# Reshaping a minibinder against molybdopterin synthase

The starting design is a 77-residue minibinder that lays two helices against its target, bacterial molybdopterin synthase catalytic subunit 1. Nothing here is measured: every structure and outcome is a prediction.

Target sequence: MANVVAEGAYPYCRLTDQPLSVDEVLAAVSGPEQGGIVIFVGNVRDHNAGHDVTRLFYEAYPPMVIRTLMSIIGRCEDKAEGVRVAVAHRTGELQIGDAAVVIGASAPHRAEAFDAARMCIELLKQEVPIWKKEFSSTGAEWVGDRP

Starting binder: MDLKRVKKAEKLIKKYKKQKDKVIEKQRKAVRRLLAGTQSKKENEKDEKLAMKLKKKEVKIKKKKEKALKELEEAKQ

Here is the predicted structure of the unmutated complex.
């Protein structure tokens, strides 16, 4: 409760400055009819464009981010019957190796679960208004997205 | 290697990086106004729409930069 910056009531959607829980995301997309589950974890890496990355900071306006995530989840779930999608995203300061985002996607069969996970990842990259600042040995730079 | 194509692609990549940085700065300014919590409901709605519009523009610039990076690789072959 105190460690959550923002969350959606339904479906599972969280923006938090605390470590993300793969288990919570997995539970949110689990069910007796969900035969296929895909988990994607986006971790902070130690290299970017030839520079050492030492840590990151994510800046976000929570109401805007949560509305965008809820829209993305809804669109992904609408692609096929029985699809469930959950997203948790980190905000604030992150260290190398921390999870920045955890996505869960499930469906009765694995093909639809993979499709939903891929779609969710791509829509997040395209639409979610979260900005990161990368810190390195040479300075700091605000980065929107990278290919 | 086609040196004219290489230099043209490198120039475009540098151009798109500058455009992307400007767009990100505008997005950050809108987001910081939202975070400050000092604006009316209508002003917040305007800044949210602006930030989302600029996010779309950032994505378009990213795609152009990706195309220029592919052209650079082809020109070096």
């Amino acid at each position: 409760m105190a460690n959550v910056v923002a969350e959606g009531a339904y479906p599972y959607c969280r923006l938090t400055d605390q470590p993300l829980s793969v288990d919570e995301v997995l539970a949110a997309v689990s069910g007796p009819e969900q035969g296929g589950i895909v988990i994607f974890v986006g971790n902070v890496r130690d290299h970017n464009a030839g520079h050492d990355v030492t840590r990151l900071f994510y800046e976000a306006y929570p109401p805007m981010v949560i509305r965008t995530l809820m829209s993305i989840i809804g669109r992904c779930e609408d692609k096929a019957e029985g699809v469930r999608v959950a997203v948790a995203h980190r905000t604030g300061e992150l260290q190398i190796g921390d999870a920045a985002v955890v996505i869960g996607a499930s469906a009765p069969h694995r093909a639809e679960a993979f499709d939903a996970a891929r779609m969710c990842i791509e829509l997040l990259k395209q639409e979610v208004p979260i900005w990161k600042k990368e810190f390195s040995s040479t300075g700091a730079e605000w980065v929107g997205d990278r290919p | 290697m086609d040196l004219k194509r290489v230099k043209k692609a490198e120039k475009l990549i540098k151009k798109y990086k500058k455009q992307k940085d400007k767009v990100i700065e505008k997005q950050r300014k809108a987001v910081r106004r939202l975070l400050a919590g000092t604006q009316s409901k209508k002003e917040n709605e305007k800044d949210e729409k602006l930030a989302m519009k600029l996010k779309k523009k950032e994505v378009k610039i990213k795609k152009k930069k990706e195309k220029a990076l592919k052209e650079l690789e082809e020109a070096k072959q």

On the binder's first helix, Gln27 and Val31 rest against target Trp131, while Arg28 and Arg32 form salt bridges with target Glu59. Binder Leu34 and Leu35 cover target Tyr61. On the second helix, Glu48, Ala51 and Met52 gather around target Met64, and Lys62 pairs with target Asp145.

Each step makes replacements in the baseline, the best binder so far.

## Step 1: Serine in place of Val59

Compared with the baseline, this replacement is predicted to preserve affinity. Valine on the second helix leans against target Gln126, whereas serine hydrogen-bonds to that residue's backbone. The polar bond may roughly repay the lost packing. Val59 stays.

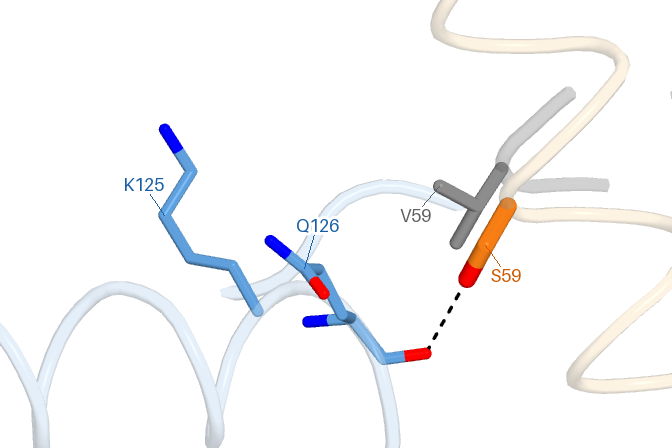
Serine in place of Val59 near target Lys125 and Gln126, with the old side chain gray, the new one orange and target residues blue. Here and below, any dashes link polar atoms that lie close in one sampled model; the discussion ignores those that don't recur across predictions.

## Step 2: Leucine in place of Ile24, serine in place of Glu48

Relative to the baseline, this pair makes the modelled interaction weaker. Ile24 on the first helix grazes the target around Trp131 and Trp142. Binder Glu48 lies against target Tyr61 and Met64 and pairs with Arg67. Serine cannot supply that salt bridge, but the variant's placement is too uncertain to explain the loss. Neither replacement is kept.

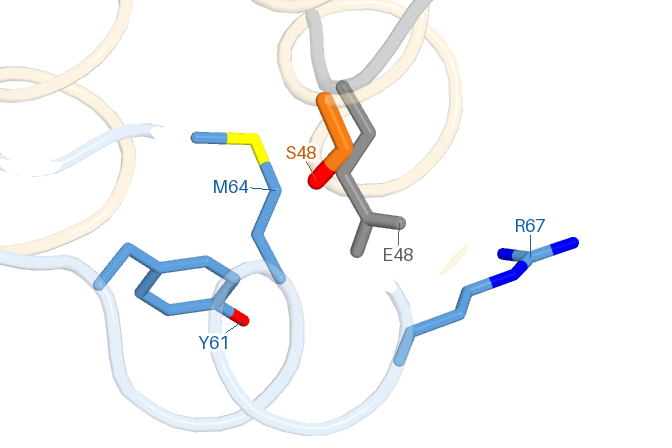
Serine in place of Glu48, with target Tyr61, Met64 and Arg67.

## Step 3: Isoleucine in place of Lys17

Built from the baseline, this variant is expected to bind about equally well. Neither side chain makes lasting contact with the target from this first-helix position, which probably explains why removing the charge matters little. Lys17 stays.

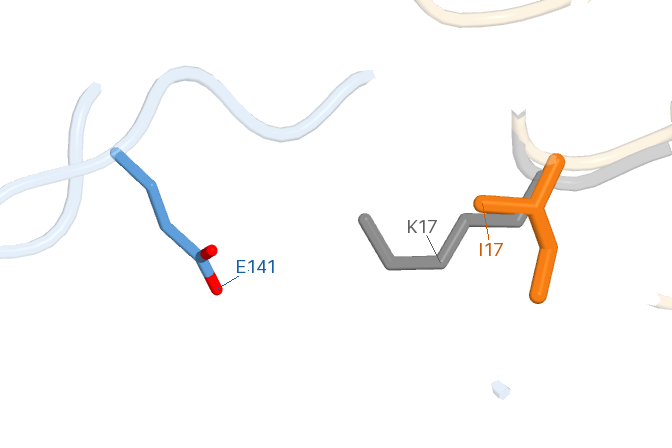
Isoleucine in place of Lys17, with target Glu141.

## Step 4: Phenylalanine in place of Lys20, asparagine in place of Lys62

Together, these replacements are predicted to enhance affinity greatly over the baseline. Lys20 on the first helix has no stable partner, while phenylalanine settles against target Val143 and Gly144. Binder Asn62 gives up the salt bridge to target Asp145 and only brushes it.

Elsewhere, binder Ile24 now meets target Trp142, and binder Lys55 and Glu58 hydrogen-bond to the target's Val128 backbone and Trp131, respectively. Both helices seem better seated, though neither replacement can take the credit alone. The pair enters the baseline.

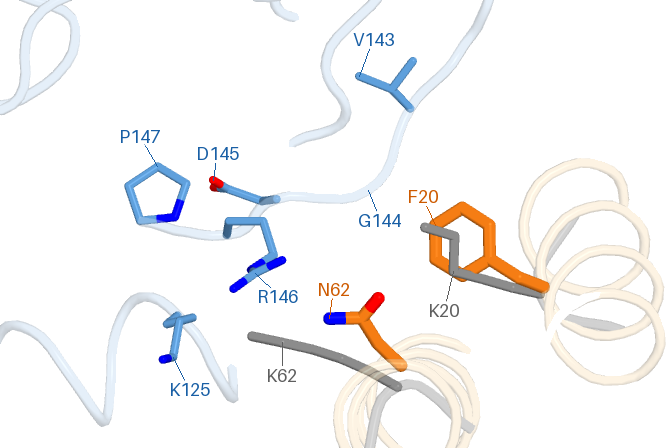
Phenylalanine in place of Lys20 and asparagine in place of Lys62, with target Lys125 and Val143 through Pro147.

## Step 5: Alanine in place of Glu58, arginine in place of Glu66

Against the new baseline, these second-helix replacements make the computed interaction far weaker. Alanine cannot keep the hydrogen bond to target Trp131. Binder Glu66 forms a salt bridge with target Arg146, whereas arginine carries the same charge as that partner and merely skims target Asp145. Either loss could contribute, and both glutamates stay.

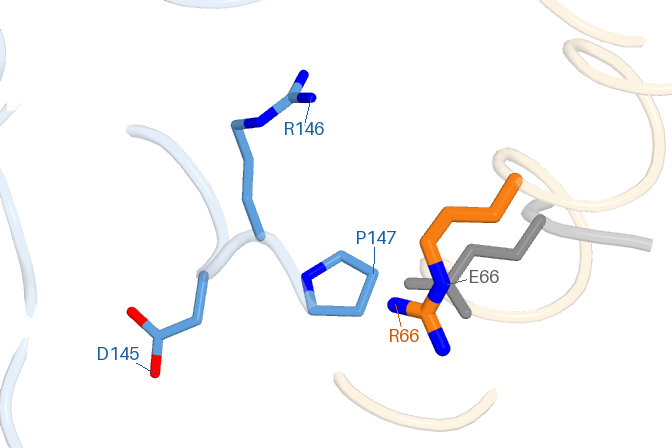
Arginine in place of Glu66, with target Asp145, Arg146 and Pro147.

## Step 6: Isoleucine in place of Glu58, glycine in place of Glu66

This variant of the baseline is predicted to be a much weaker binder. Isoleucine trades the hydrogen bond to target Trp131 for a glancing touch. Glycine loses target Arg146 and may also loosen the helix. Binder Ile24 gains contact with target Trp131, apparently too little to compensate, and the pair is dropped.

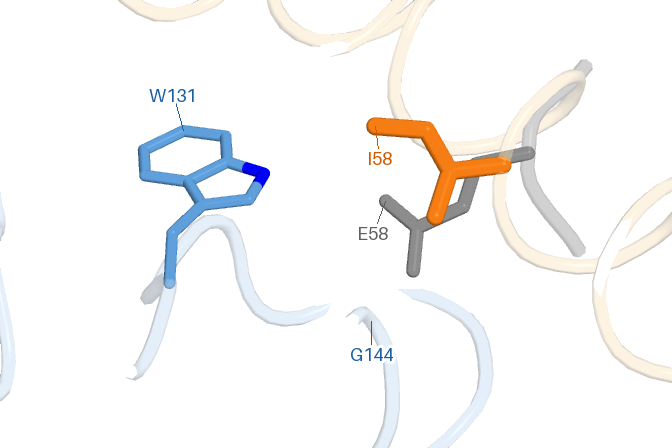
Isoleucine in place of Glu58, with target Trp131 and Gly144.

## Step 7: Asparagine in place of Phe20, methionine in place of Gln27

Compared with the baseline, this pair is predicted to leave affinity about the same. Asparagine lets go of target Val143 and Gly144, while methionine lies against target Trp131 without glutamine's hydrogen bond. Binder Ile24 loses target Trp142, and binder Asp21 approaches the like-charged target Glu141.

These apparent losses do not explain the even result, though methionine might be offsetting them. The baseline is unchanged.

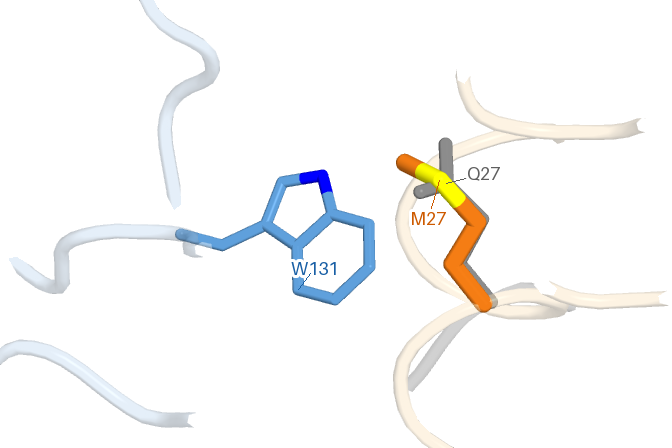
Methionine in place of Gln27, beside target Trp131.

## Step 8: Methionine in place of Gln27, proline in place of Leu35

Relative to the baseline, these replacements make the modelled interaction stronger. Methionine again offers target Trp131 a flexible, nonpolar surface. In the binder's loop, proline keeps leucine's contact with target Tyr61 but not with Glu59.

Binder Phe20 and Glu25 gain contact with target Trp142, the latter through a hydrogen bond, and binder Ile24 reaches target Trp131. Meanwhile, binder Glu48 leaves target Tyr61, and binder Glu58 loses its bond to target Trp131. A closer fit around the tryptophans may outweigh those losses. Both replacements are carried forward.

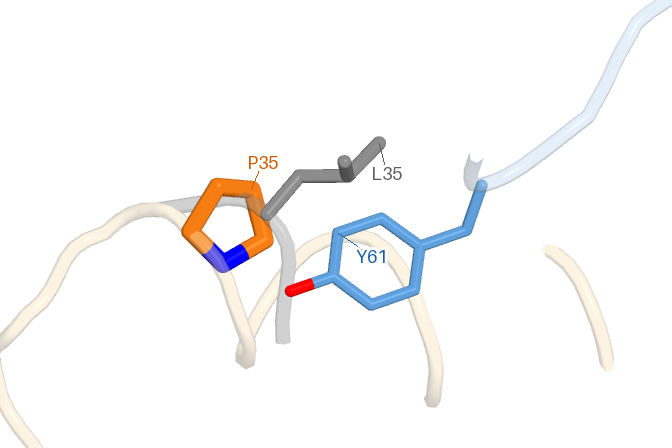
Proline in place of Leu35 near target Tyr61, with the old binder laid onto the new pose.

## Step 9: Lysine in place of Arg28, tyrosine in place of Glu48

Made from the updated baseline, this variant is expected to be the weaker binder. Lysine retains target Glu59 and Trp131 but loses arginine's contact with Trp142. Tyrosine touches target Met64 and Arg67 and hydrogen-bonds to Thr68, giving up the salt bridge.

Binder Glu45 pairs with target Arg67 instead, but binder Val31 loses target Trp131, and binder Met52 shifts from target Pro129 to Glu127. Poorer coverage of the tryptophans may be part of the cost. Neither replacement is kept.

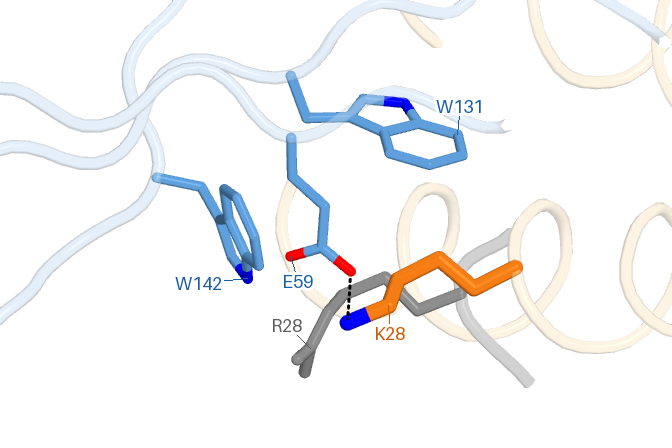
Lysine in place of Arg28, with target Glu59, Trp131 and Trp142.

## Step 10: Valine in place of Ala51

This replacement is predicted to enhance affinity over the baseline. Both side chains touch target Met64 from the second helix, so no new partner appears. Valine's extra methyl groups probably fill the space beside that nonpolar side chain more completely. Val51 joins the baseline.

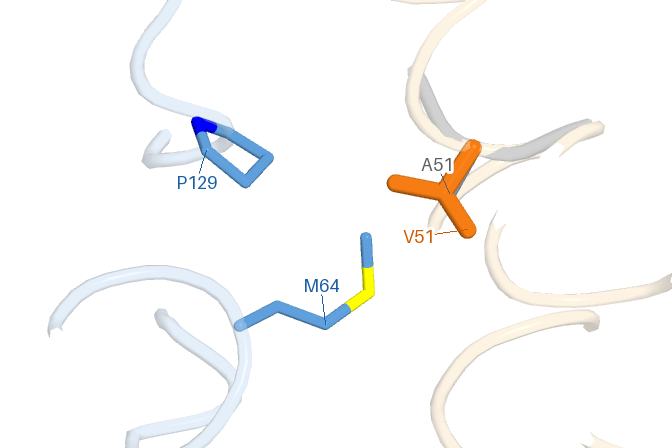
Valine in place of Ala51, with target Met64 and Pro129.

## Step 11: Aspartate in place of Ile24, tyrosine in place of Met27

Relative to the baseline, this pair makes the computed interaction far weaker. Aspartate exchanges isoleucine's packing against target Trp131 and Trp142 for a hydrogen bond to Trp131. Tyrosine spreads over target Pro129, Ile130 and Trp131, bonding to the Ile130 backbone.

Although binder Arg32 regains target Glu59, binder Phe20 and Glu25 lose target Trp142, and binder Lys17 loses a contact with target Glu141. Burying a charge or accommodating a bulky ring may unsettle the first helix. The baseline stands.

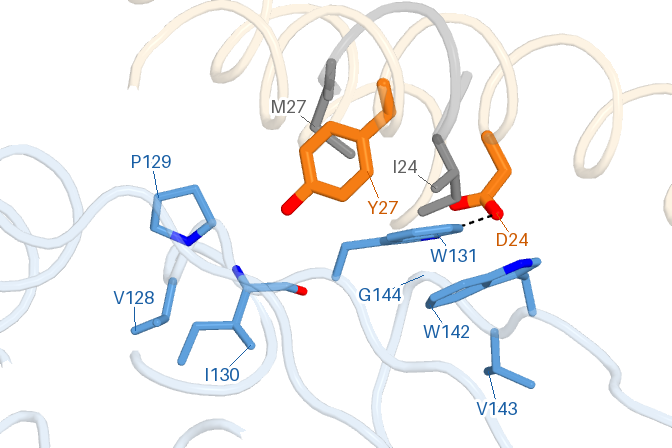
Aspartate in place of Ile24 and tyrosine in place of Met27, with target Val128 through Trp131 and Trp142 through Gly144.

## Step 12: Methionine in place of Glu66

Built from the baseline, this variant is predicted to bind neither more strongly nor more weakly. The salt bridge to target Arg146 disappears, but methionine lies along both Arg146 and Pro147, suggesting that packing can stand in for charge pairing here. Glu66 stays.

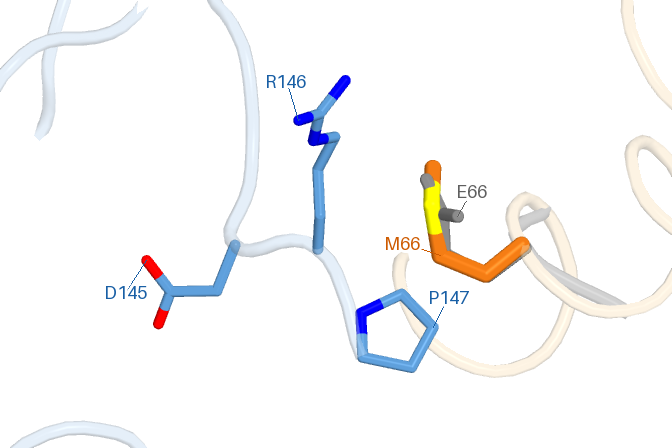
Methionine in place of Glu66, with target Asp145, Arg146 and Pro147.

## Step 13: Leucine in place of Phe20, alanine in place of Val51

Compared with the baseline, these replacements are predicted to reduce affinity sharply. Phenylalanine spans target Trp142, Val143 and Gly144, while leucine finds no lasting hold. Alanine still touches target Met64 but undoes the earlier gain, and binder Met52 picks up target Glu127. Both smaller side chains may contribute to the decline, and neither is kept.

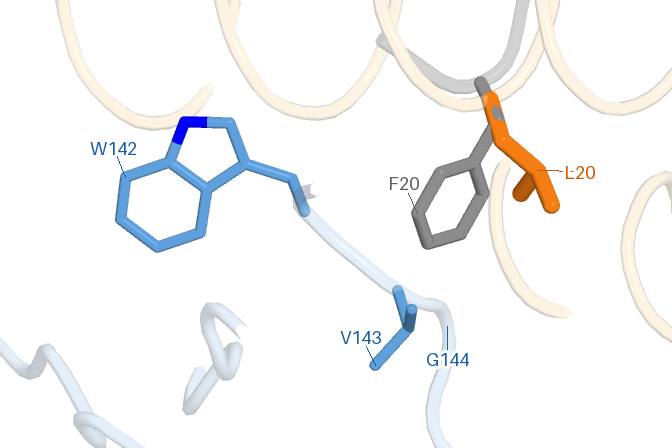
Leucine in place of Phe20, with target Trp142, Val143 and Gly144.

## Step 14: Phenylalanine in place of Val31

Against the baseline, this replacement makes the modelled interaction much weaker. Valine fits against target Tyr61 and Trp131. Phenylalanine keeps both and adds target Glu59 and Ala60, yet binder Glu25 loses its hydrogen bond to target Trp142. The ring may be too large, disturbing the helix even as it touches more of the target. Val31 stays.

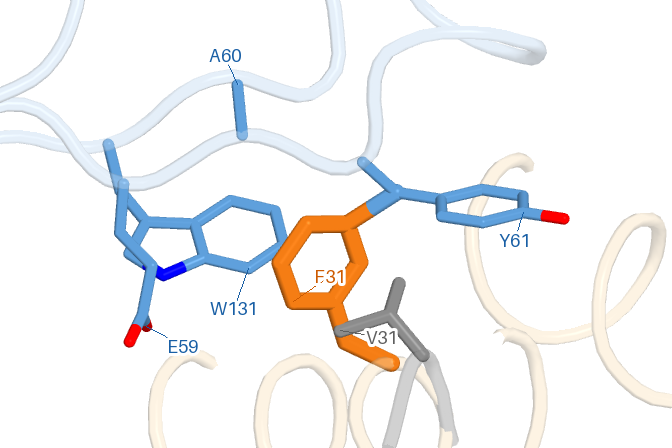
Phenylalanine in place of Val31, with target Glu59, Ala60, Tyr61 and Trp131.

## Step 15: Leucine in place of Phe20, glutamine in place of Asn62

This variant of the baseline is expected to be a far weaker binder. Leucine again loses target Trp142 through Gly144. The longer glutamine still touches target Gly144 but misses asparagine's hydrogen bond to the Asp145 backbone. Binder Glu25 and Arg28 also lose target Trp142 and Trp131, respectively. Leucine is a recurring suspect, though never tested alone. The pair is dropped.

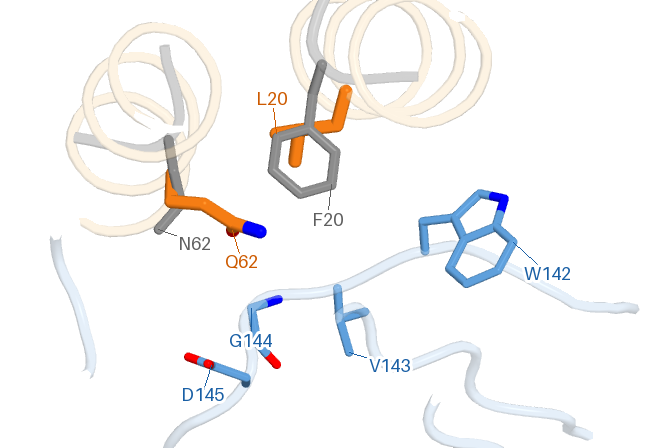
Leucine in place of Phe20 and glutamine in place of Asn62, with target Trp142 through Asp145.

## Step 16: Glutamine in place of Glu66

This replacement is predicted to preserve the baseline's affinity. Glutamine keeps glutamate's shape and its contact with target Pro147, but forms no salt bridge with Arg146. As with methionine, the charge appears dispensable. Glu66 remains.

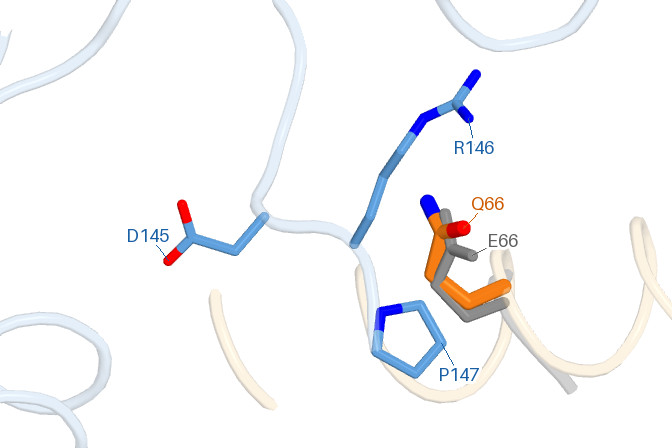
Glutamine in place of Glu66, with target Asp145, Arg146 and Pro147.

## Step 17: Arginine in place of Glu25, isoleucine in place of Val31

Relative to the baseline, this pair makes the computed interaction weaker. Glutamate hydrogen-bonds to target Trp142, whereas arginine finds no regular partner. Isoleucine touches target Tyr61 and Trp131 just as valine does. The lost bond is a plausible cause, but added bulk could also matter. Neither replacement is kept.

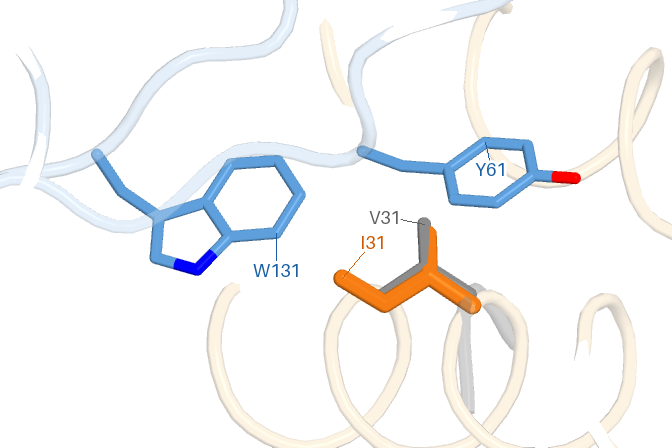
Isoleucine in place of Val31, with target Tyr61 and Trp131.

## The resulting design

The best design overall comes from step 10 and carries Phe20, Met27, Pro35, Val51 and Asn62. It is predicted to bind far more strongly than the start, with a confidently modelled interface.

Final binder: MDLKRVKKAEKLIKKYKKQFDKVIEKMRKAVRRLPAGTQSKKENEKDEKLVMKLKKKEVKINKKKEKALKELEEAKQ

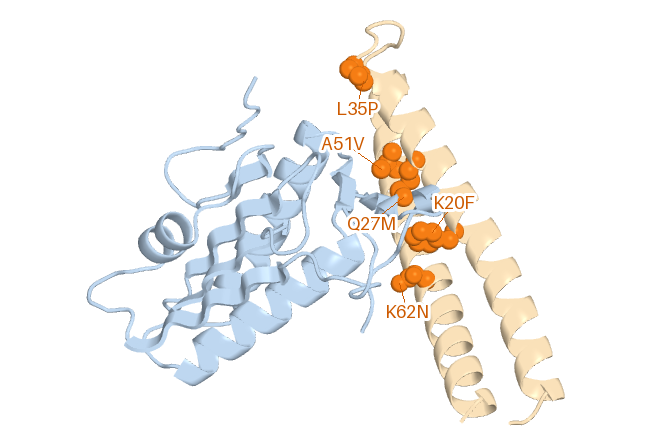
The whole final complex, with the target pale blue, the binder pale orange and side chains that differ from the start as orange spheres.

## What this target wants

The predictions favor nonpolar cover for target Trp131, Trp142 and the adjoining loop, supplied by binder Phe20, Ile24, Met27 and a compact Val31. Around that patch, they favor binder Glu25 as a hydrogen-bond partner for target Trp142, and binder Arg28 to pair with target Glu59 while touching both rings. Binder Leu34 and Pro35 cover target Tyr61.

On the second helix, the clearest preference is valine over alanine at position 51, against target Met64. The favored design also pairs binder Glu48 with target Arg67 and bonds binder Lys55 and Asn62 to the target backbone. Binder position 17 tolerates isoleucine, 59 serine, and 66 methionine or glutamine.

The predictions argue directly against phenylalanine at binder position 31. Leucine at 20, aspartate at 24 with tyrosine at 27, and replacing Glu58 and Glu66 together also fare badly, though those warnings rest on paired replacements. Across these models, side chains that fit the existing interface seem to matter more than those that simply reach more of the target.